The starting design is a 114-residue nanobody that sits against its target mainly through CDR2, with help from CDR1, CDR3 and the framework. The target is a pyridoxamine 5'-phosphate oxidase putative domain-containing protein from Candidatus Schekmanbacteria, possibly just one domain of it. Every structure and binding effect described here is computed, and none is measured.

Target sequence: MAKQMTEKEIETLLNELYEGTLMLVDSDRPYGVVCWYCFNGKDIWLGLLPQGRKFECMKKNPNAAFTVFKATDDGWSSVFAEGRIEQVKDREGILIGMKLAAEKYKVPQEVLEAQVEKSAKTPDKSMTFRIKVEKLSGRKSY

Starting nanobody: QVQLQESGGGLVQAGGSLRLSCAASGSIYGILYMGWYRQAPGKQREFVAISLFFLLYTAGSVKGRFTISRDNAKNTVYLQMNSLEPEDTAVYYCNVGARTGEYWGQGTQVTVSA

Folding the sequences together gives this model.
């Protein structure tokens, strides 16, 4: 039997964990990849190469989901986010994503500044993505 | 305990090359980044290079001369230093960030003679 997590519990878990599973639609087939993420209280932010099967999937169908899972001695917790994924190409959005990454992953300031400048000059090659979350829920064991 | 084993430092003439390595072992997991900093006598520690996710980045002061690479299977980061100049003389420190914590090596001396 599982029960609903509060909004605070969901945020705590998302900020605690580093990897989750991105779920994409590949025509009528599911496609999933494990990736590193950040959460800003609203949306799931991802660093991805803008190439390959995952990129082709999201260009054809931006519907996406994201899940994280944690098992402990006392049980388990899982968060599920649904929404639409997009490549972030504007300087302001890229800066938001890079600041989240810098805080969570301790990215040196010099690296952050270089990546923002590079992405701003070549927006189609931006590695910043986000899932605009439409539904966010969490379940945990009793 | 976590151990960072640094090697590859030493004395070299200007124009020469050295390759530093740093292997992480012990109770470490979930390595997020591995990188290099350096500190010359009388100066503050400065960033040299980092491997973070799929990013490999070197500081502007060493761009084109130093190359960072990483072997995730061995939890090891390398710094290939080419075209060394006397200004590169410093103690080079390995820095590793992981879910278990942040770790610093003891440092390895690199000395570049004119």
């Amino acid at each position: 039997m599982a029960k609903q997590m509060t909004e605070k519990e969901i945020e705590t878990l998302l900020n605690e964990l580093y990897e989750g599973t991105l779920m994409l639609v590949d025509s009528d087939r599911p496609y999933g990849v494990v990736c590193w993420y950040c959460f800003n209280g609203k949306d799931i932010w991802l660093g991805l190469l803008p190439q390959g099967r995952k990129f082709e999937c999201m260009k054809k169908n931006p519907n996406a989901a994201f899940t994280v899972f944690k098992a402990t001695d006392d049980g388990w917790s899982s968060v599920f986010a649904e929404g639409r994924i997009e490549q972030v190409k504007d300087r302001e959005g890229i800066l938001i994503g890079m600041k989240l990454a810098a805080e969570k992953y301790k990215v040196p300031q010099e690296v952050l500044e270089a990546q923002v400048e590079k992405s701003a000059k070549t927006p189609d090659k931006s590695m910043t993505f986000r899932i605009k979350v439409e539904k966010l829920s969490g379940r945990k064991s009793y | 305990q976590v151990q960072l084993q640094e090697s590859g430092g030493g004395l070299v003439q200007a124009g020469g090359s050295l390759r530093l390595s740093c292997a992480a072992s012990g109770s470490i997991y979930g390595i997020l980044y591995m990188g290099w900093y350096r500190q010359a006598p009388g100066k503050q520690r400065e960033f040299v290079a980092i491997s973070l996710f799929f990013l490999l980045y070197t500081a502007g002061s060493v761009k084109g001369r130093f190359t960072i690479s990483r072997d995730n299977a061995k939890n090891t980061v390398y710094l290939q230093m080419n075209s060394l100049e006397p200004e590169d003389t410093a103690v080079y420190y390995c820095n590793v960030g992981a879910r278990t914590g942040e770790y610093w090596g003891q440092g390895t001396q690199v000395t570049v003679s004119a």

Residues are numbered sequentially along each chain, not by an antibody scheme. In CDR2, I50 touches the target's P108, L52 its V107, and F53 its W36 and Y105. Further along, F54 lies against target G47, L48, L49 and M127, L55 against Q115 and M127, and Y57 against E110, V111 and A114.

In CDR1, L32 meets target Y18, W36 and Y105, while Y33 meets K106. Framework F47 covers target P108, E110 and V111, and framework G60 makes a backbone hydrogen bond to E110. In CDR3, R99 rests on target Y18 and forms a salt bridge with E19. This design is the running best at the outset.

## Mutant 1: R99→Y

Problem: What does R99→Y, in the binder's CDR3, do to predicted affinity?

Solution: Predicted affinity is lower than for the running best. Arginine lies against target Y18 and pairs with the negative E19. Tyrosine could in principle stack on Y18, but it has no charge for the salt bridge, which may explain the loss. The mutant has no reliable pose, so its own contacts are unknown.

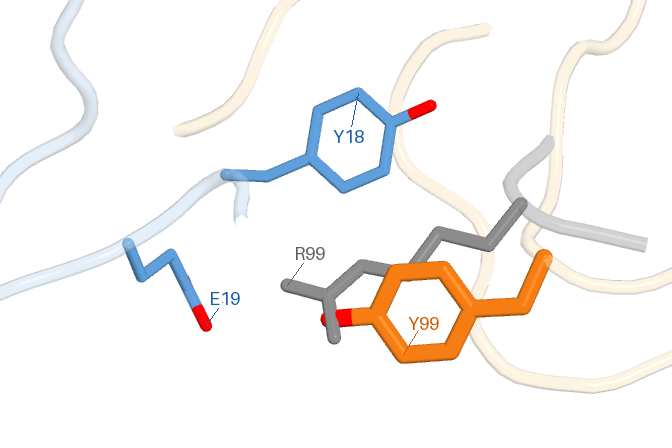
R99→Y beside target Y18 and E19, with the old side chain in gray, the new one in orange and target residues in blue. Here and below, any dashes link polar atoms that lie close in one sampled model; only those that persist from model to model count as bonds in the text.

## Mutant 2: R99→W

Problem: How does the larger ring of R99→W fare at the same position?

Solution: The mutant scores below the running best. Tryptophan offers a broad surface that might cover target Y18, but it cannot replace arginine's ion pair with E19. Its placement is uncertain, and extra aromatic area seems a poor trade for the charge.

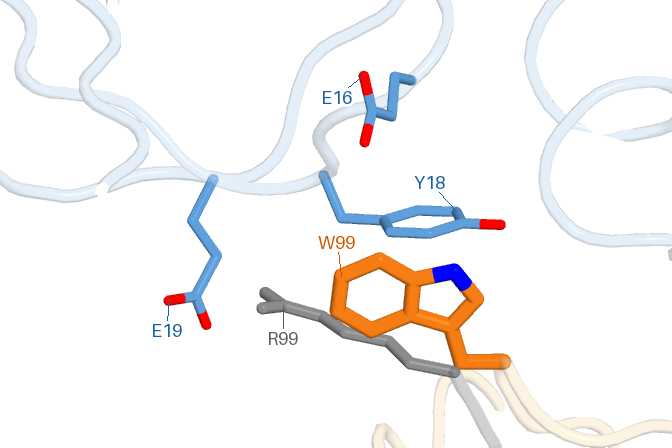
R99→W with target E16, Y18 and E19.

## Mutant 3: L52→H

Problem: L52→H puts an imidazole ring into CDR2. How does the interaction respond?

Solution: The modelled interaction gets weaker. Leucine makes a nonpolar contact with target V107, whereas histidine is flat and has ring nitrogens that need polar partners. A mismatch of shape or polarity is plausible, though no dependable pose emerges to show it.

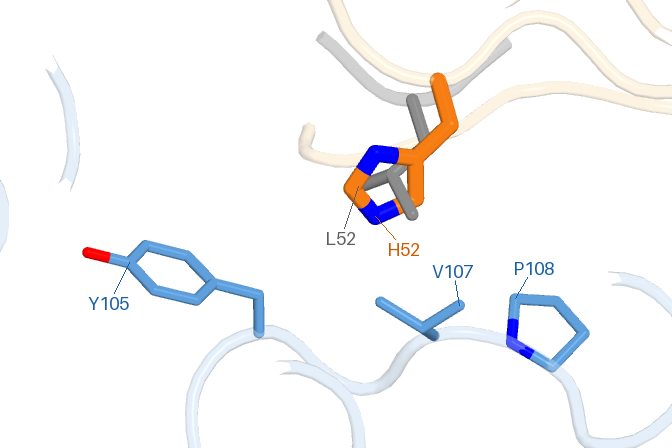
L52→H with target Y105, V107 and P108.

## Mutant 4: R99→G

Problem: What follows when R99→G removes this CDR3 side chain entirely?

Solution: Predicted affinity is lower. Glycine has no side chain to lay against target Y18 or extend to E19, and it may also loosen the loop. The complex cannot be modelled with confidence, but the result suggests that bulk is not the only problem with the aromatic replacements.

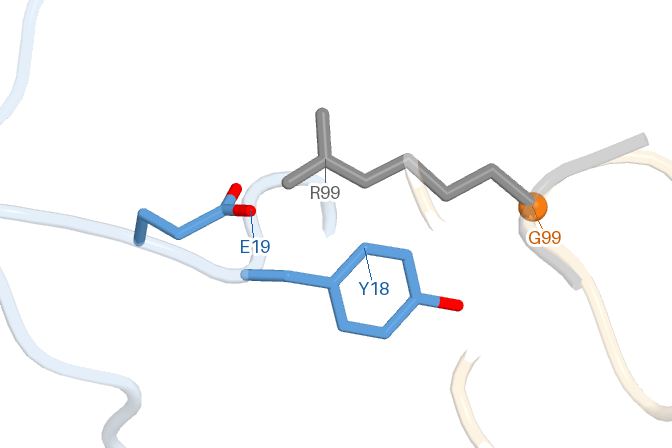
R99→G laid onto the earlier design's pose, with target Y18 and E19.

## Mutant 5: R99→N

Problem: How does the small polar amide of R99→N compare with arginine?

Solution: This mutant scores below the running best, which remains the starting design. Asparagine can donate hydrogen bonds, but it is neutral and much shorter than the arginine that reaches target Y18 and E19. With no trustworthy pose to inspect, the inference is that polarity cannot stand in for charge and reach.

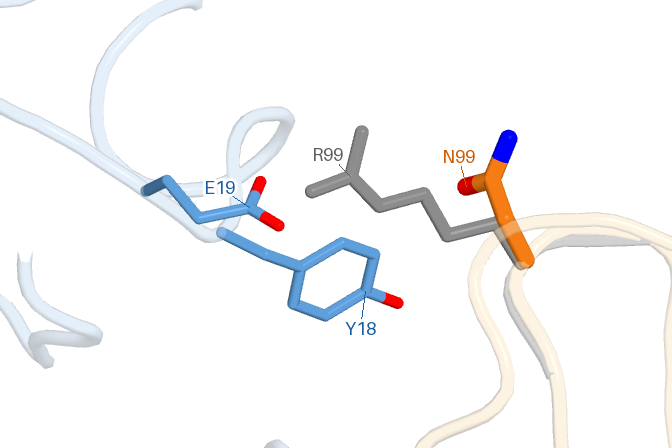
R99→N laid onto the earlier design's pose, with target Y18 and E19.

## Mutant 6: I50→F

Problem: I50→F swaps a branched side chain for a ring in CDR2. What is the effect?

Solution: Predicted affinity is much higher, and the change is carried forward in a new running best. Isoleucine touches only target P108, while phenylalanine spreads across K106, V107, P108 and V111. Its flat face probably suits this largely nonpolar patch, where a loop meets a helix. Nearby, binder L52 shifts from target V107 to Y105, and binder L32 loses touch with W36.

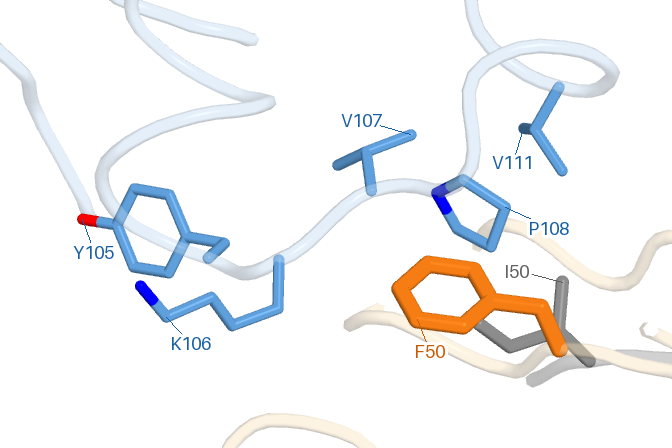
I50→F with target Y105, K106, V107, P108 and V111.

## Mutant 7: L52→A

Problem: With F50 in place, what comes of trimming CDR2 by L52→A?

Solution: The modelled interaction gets much weaker. In the running best, leucine leans on the ring of target Y105. Alanine's methyl group is probably too short to do so and would leave a gap, although the mutant's binding mode is unresolved.

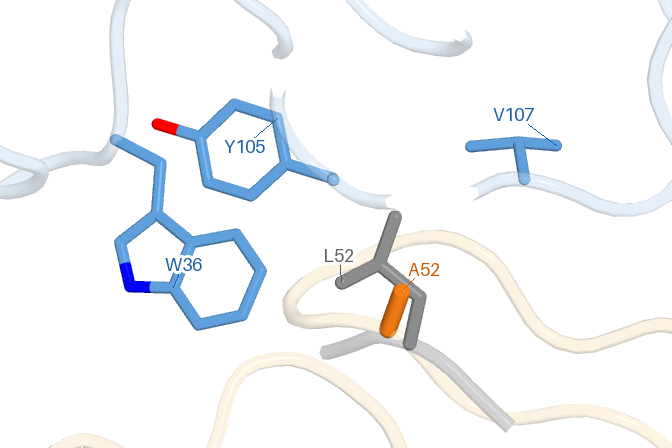
L52→A with target W36, Y105 and V107.

## Mutant 8: F50→L

Problem: F50→L keeps this CDR2 position hydrophobic. Where does the mutant score?

Solution: It scores far below the running best. Phenylalanine covers target K106 through P108 along with V111, and leucine is smaller and lacks a flat face. No reliable pose is found, but hydrophobicity alone appears insufficient here.

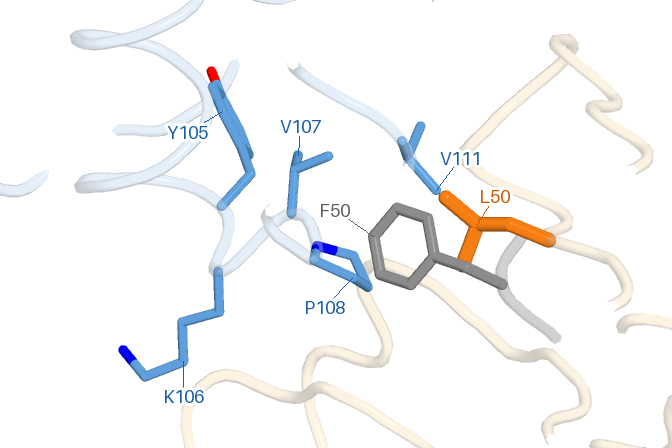
F50→L with target Y105, K106, V107, P108 and V111.

## Mutant 9: F50→M

Problem: What happens with the long, flexible side chain of F50→M?

Solution: Predicted affinity is much lower. Methionine has about the reach of phenylalanine, but it is narrow and pays a greater cost to be held still. It probably cannot reproduce the ring's broad contact around target V107 and P108, though the model leaves its position in doubt.

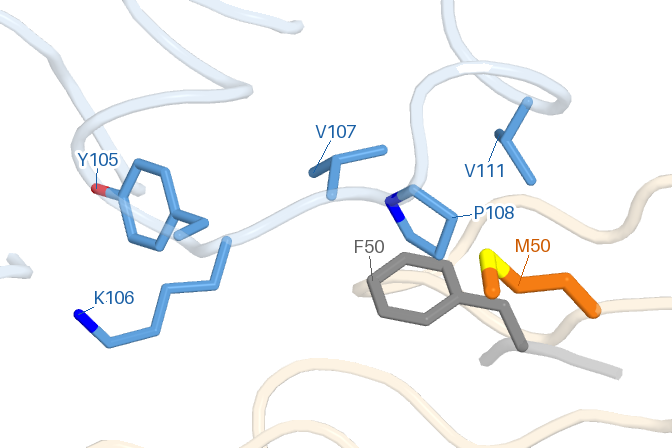
F50→M with target Y105, K106, V107, P108 and V111.

## Mutant 10: L55→H

Problem: How does L55→H, further along CDR2, affect the modelled interaction?

Solution: It gets much weaker. Leucine only grazes target V111 and Q115, while histidine settles against M127, and binder Y57 gains contact with Q115. However, Y57 loses its hydrogen bond to target E110, F50 parts from K106, and F53 parts from Y105. The cost seems to lie in this wider rearrangement, so a residue with little contact of its own is not necessarily free to vary.

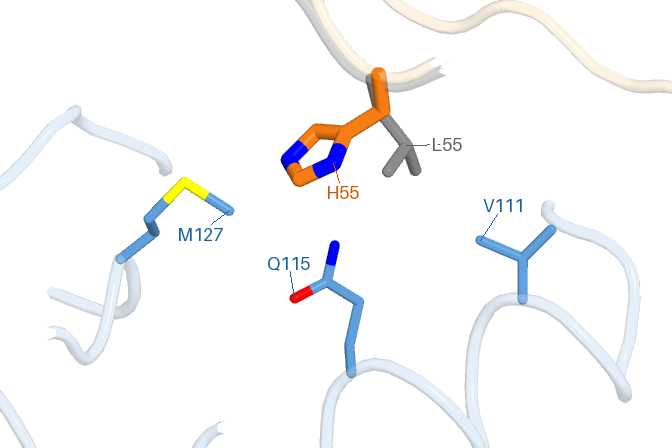
L55→H with target V111, Q115 and M127.

## Mutant 11: Y57→T

Problem: Y57→T keeps a hydroxyl in CDR2 on a smaller side chain. How does it fare?

Solution: The mutant scores far below the running best. Tyrosine lies along a target helix, touching E110, V111 and A114 and hydrogen-bonding to E110. Threonine retains only the V111 contact. Its hydroxyl is probably too close to the backbone to reach the glutamate, and there is no ring to cover the helix.

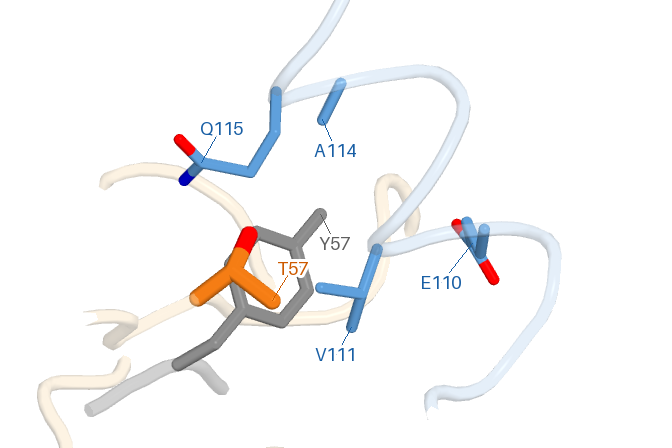
Y57→T with target E110, V111, A114 and Q115.

## Mutant 12: F50→V

Problem: What does the compact, branched side chain of F50→V do in CDR2?

Solution: The modelled interaction gets much weaker. Valine suits a strand backbone, but it seems too short to span target K106, V107, P108 and V111 as phenylalanine does. This rests on chemistry, since the mutant cannot be placed reliably.

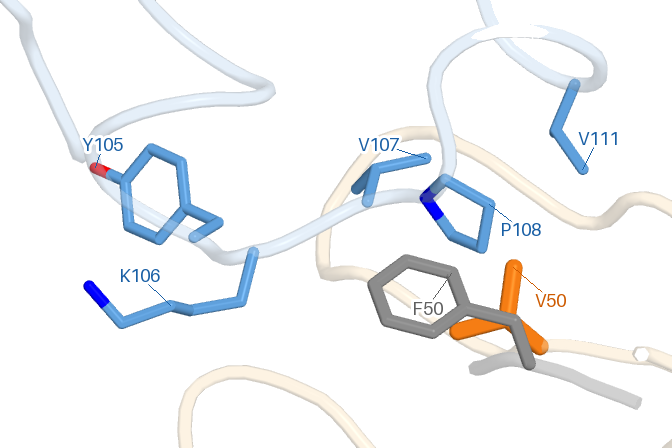
F50→V with target Y105, K106, V107, P108 and V111.

## Mutant 13: R99→K

Problem: R99→K exchanges one basic residue for another in CDR3. What is the result?

Solution: Predicted affinity is higher, and the running best now carries both F50 and K99. Like arginine, lysine rests on target Y18 and forms a salt bridge with E19. Since all the neutral replacements score lower, a positive charge on a long side chain appears to be what matters. The contacts do not explain lysine's advantage over arginine.

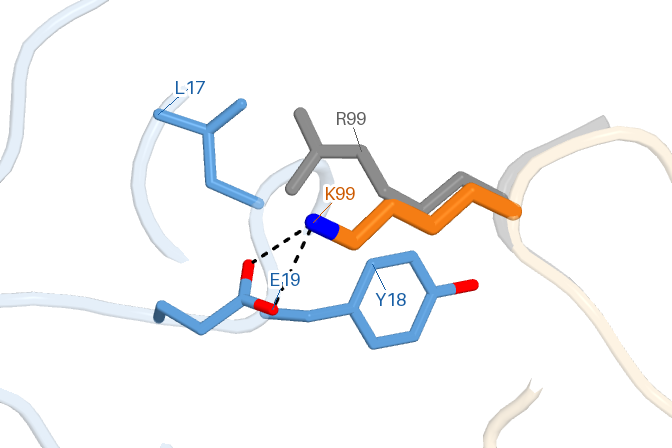
R99→K with target L17, Y18 and E19.

## Mutant 14: G97→Q

Problem: G97→Q adds a side chain to CDR3. How does the mutant compare?

Solution: It scores far below the running best. Glycine has no steady contact with the target, whereas glutamine reaches K106, and binder Y33 gains a hydrogen bond to that lysine's backbone. Meanwhile, binder Y33 and L52 both lose target Y105, and F50 loses K106. The added bulk may displace better contacts than it creates, or the loop may need glycine's backbone freedom.

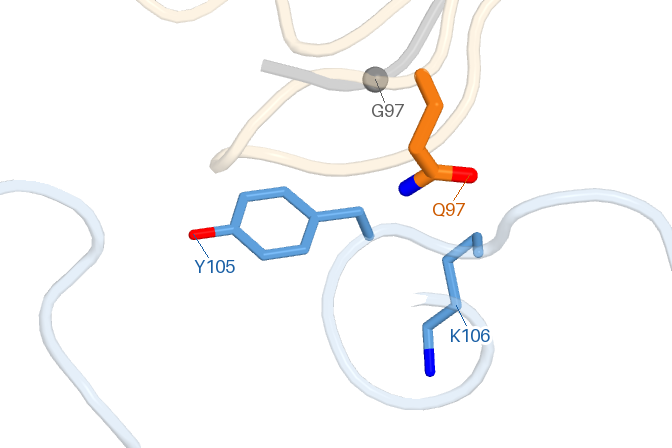
G97→Q with target Y105 and K106.

## Mutant 15: F50→I

Problem: With K99 present, what does F50→I do by restoring the original CDR2 residue?

Solution: Predicted affinity is much lower. Isoleucine keeps target P108 but gives up K106, V107 and V111. Binder F47 also loses target E110, and L52 loses Y105. The reversal suggests that the ring both covers its own patch and helps seat its neighbours.

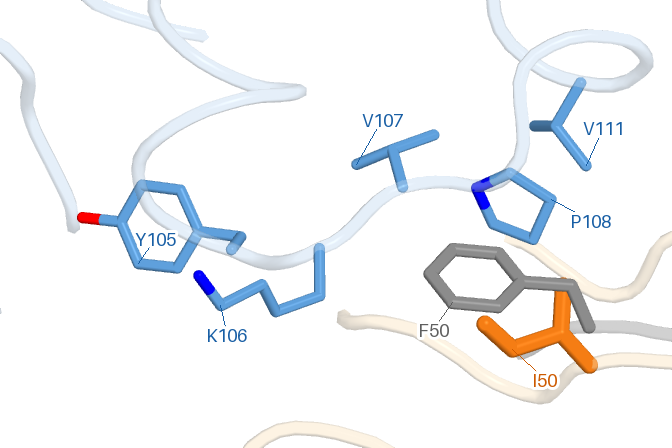
F50→I with target Y105, K106, V107, P108 and V111.

## Mutant 16: L52→F

Problem: What is the effect of enlarging a CDR2 side chain with L52→F?

Solution: The modelled interaction gets weaker. Phenylalanine keeps leucine's contact with target Y105 and adds W36 and V107, but binder F50 loses K106 and F53 loses Y105. The ring may crowd its aromatic neighbours. Taken with the histidine and alanine results, this points to a space best filled by a medium-sized aliphatic side chain.

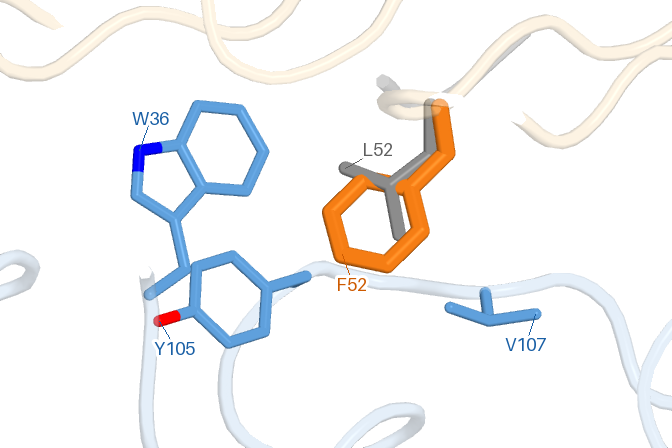
L52→F with target W36, Y105 and V107.

## Mutant 17: F50→N

Problem: How does the polar amide of F50→N fare in CDR2?

Solution: The mutant scores far below the running best, and its pose is uncertain. Phenylalanine's partners, target K106, V107, P108 and V111, offer mostly nonpolar surface. Asparagine would cover less of it and be costly to bury. As with the other replacements here, the missing ring is the likely cause.

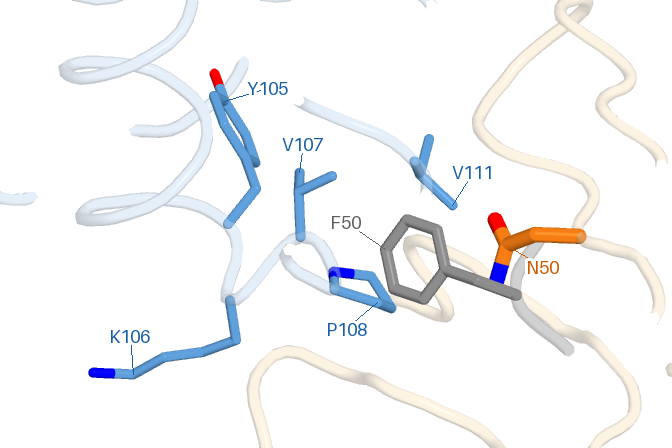
F50→N with target Y105, K106, V107, P108 and V111.

## The final design

The best design overall combines I50→F and R99→K. Its predicted affinity is much higher than that of the starting design, and its interface is modelled with moderate confidence.

Final nanobody: QVQLQESGGGLVQAGGSLRLSCAASGSIYGILYMGWYRQAPGKQREFVAFSLFFLLYTAGSVKGRFTISRDNAKNTVYLQMNSLEPEDTAVYYCNVGAKTGEYWGQGTQVTVSA

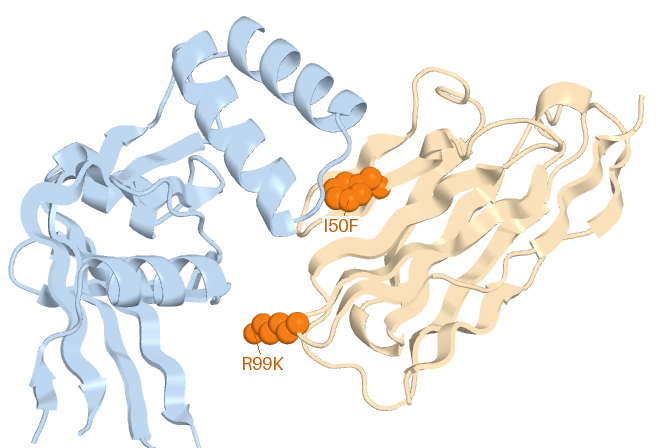
The whole final complex, with the target in pale blue, the binder in pale orange and the side chains that differ from the start as orange spheres.

## What this target wants

The predictions favor a binder that covers the target's loop and helical surface from Y105 to Q115 with well-fitted, mostly aromatic side chains. They favor phenylalanine at binder position 50, across target K106, V107, P108 and V111, and leucine at 52, against Y105. Tyrosine at 57 supplies a ring for the helix and a hydrogen bond to E110. At 99, they favor a long, positive side chain beside target Y18 and E19, with lysine ahead of arginine. Binder L32, Y33, F47, F53, F54 and G60 also contribute contacts, but their preferences are untested.

The predictions argue against aliphatic or small polar residues at 50, neutral residues at 99, alanine or the rings tried at 52, and shortening 57 to threonine. They also favor keeping L55 over histidine and G97 over glutamine. A new contact appears to be of little use if it pulls neighbouring binder residues away from the target's Y105 and K106.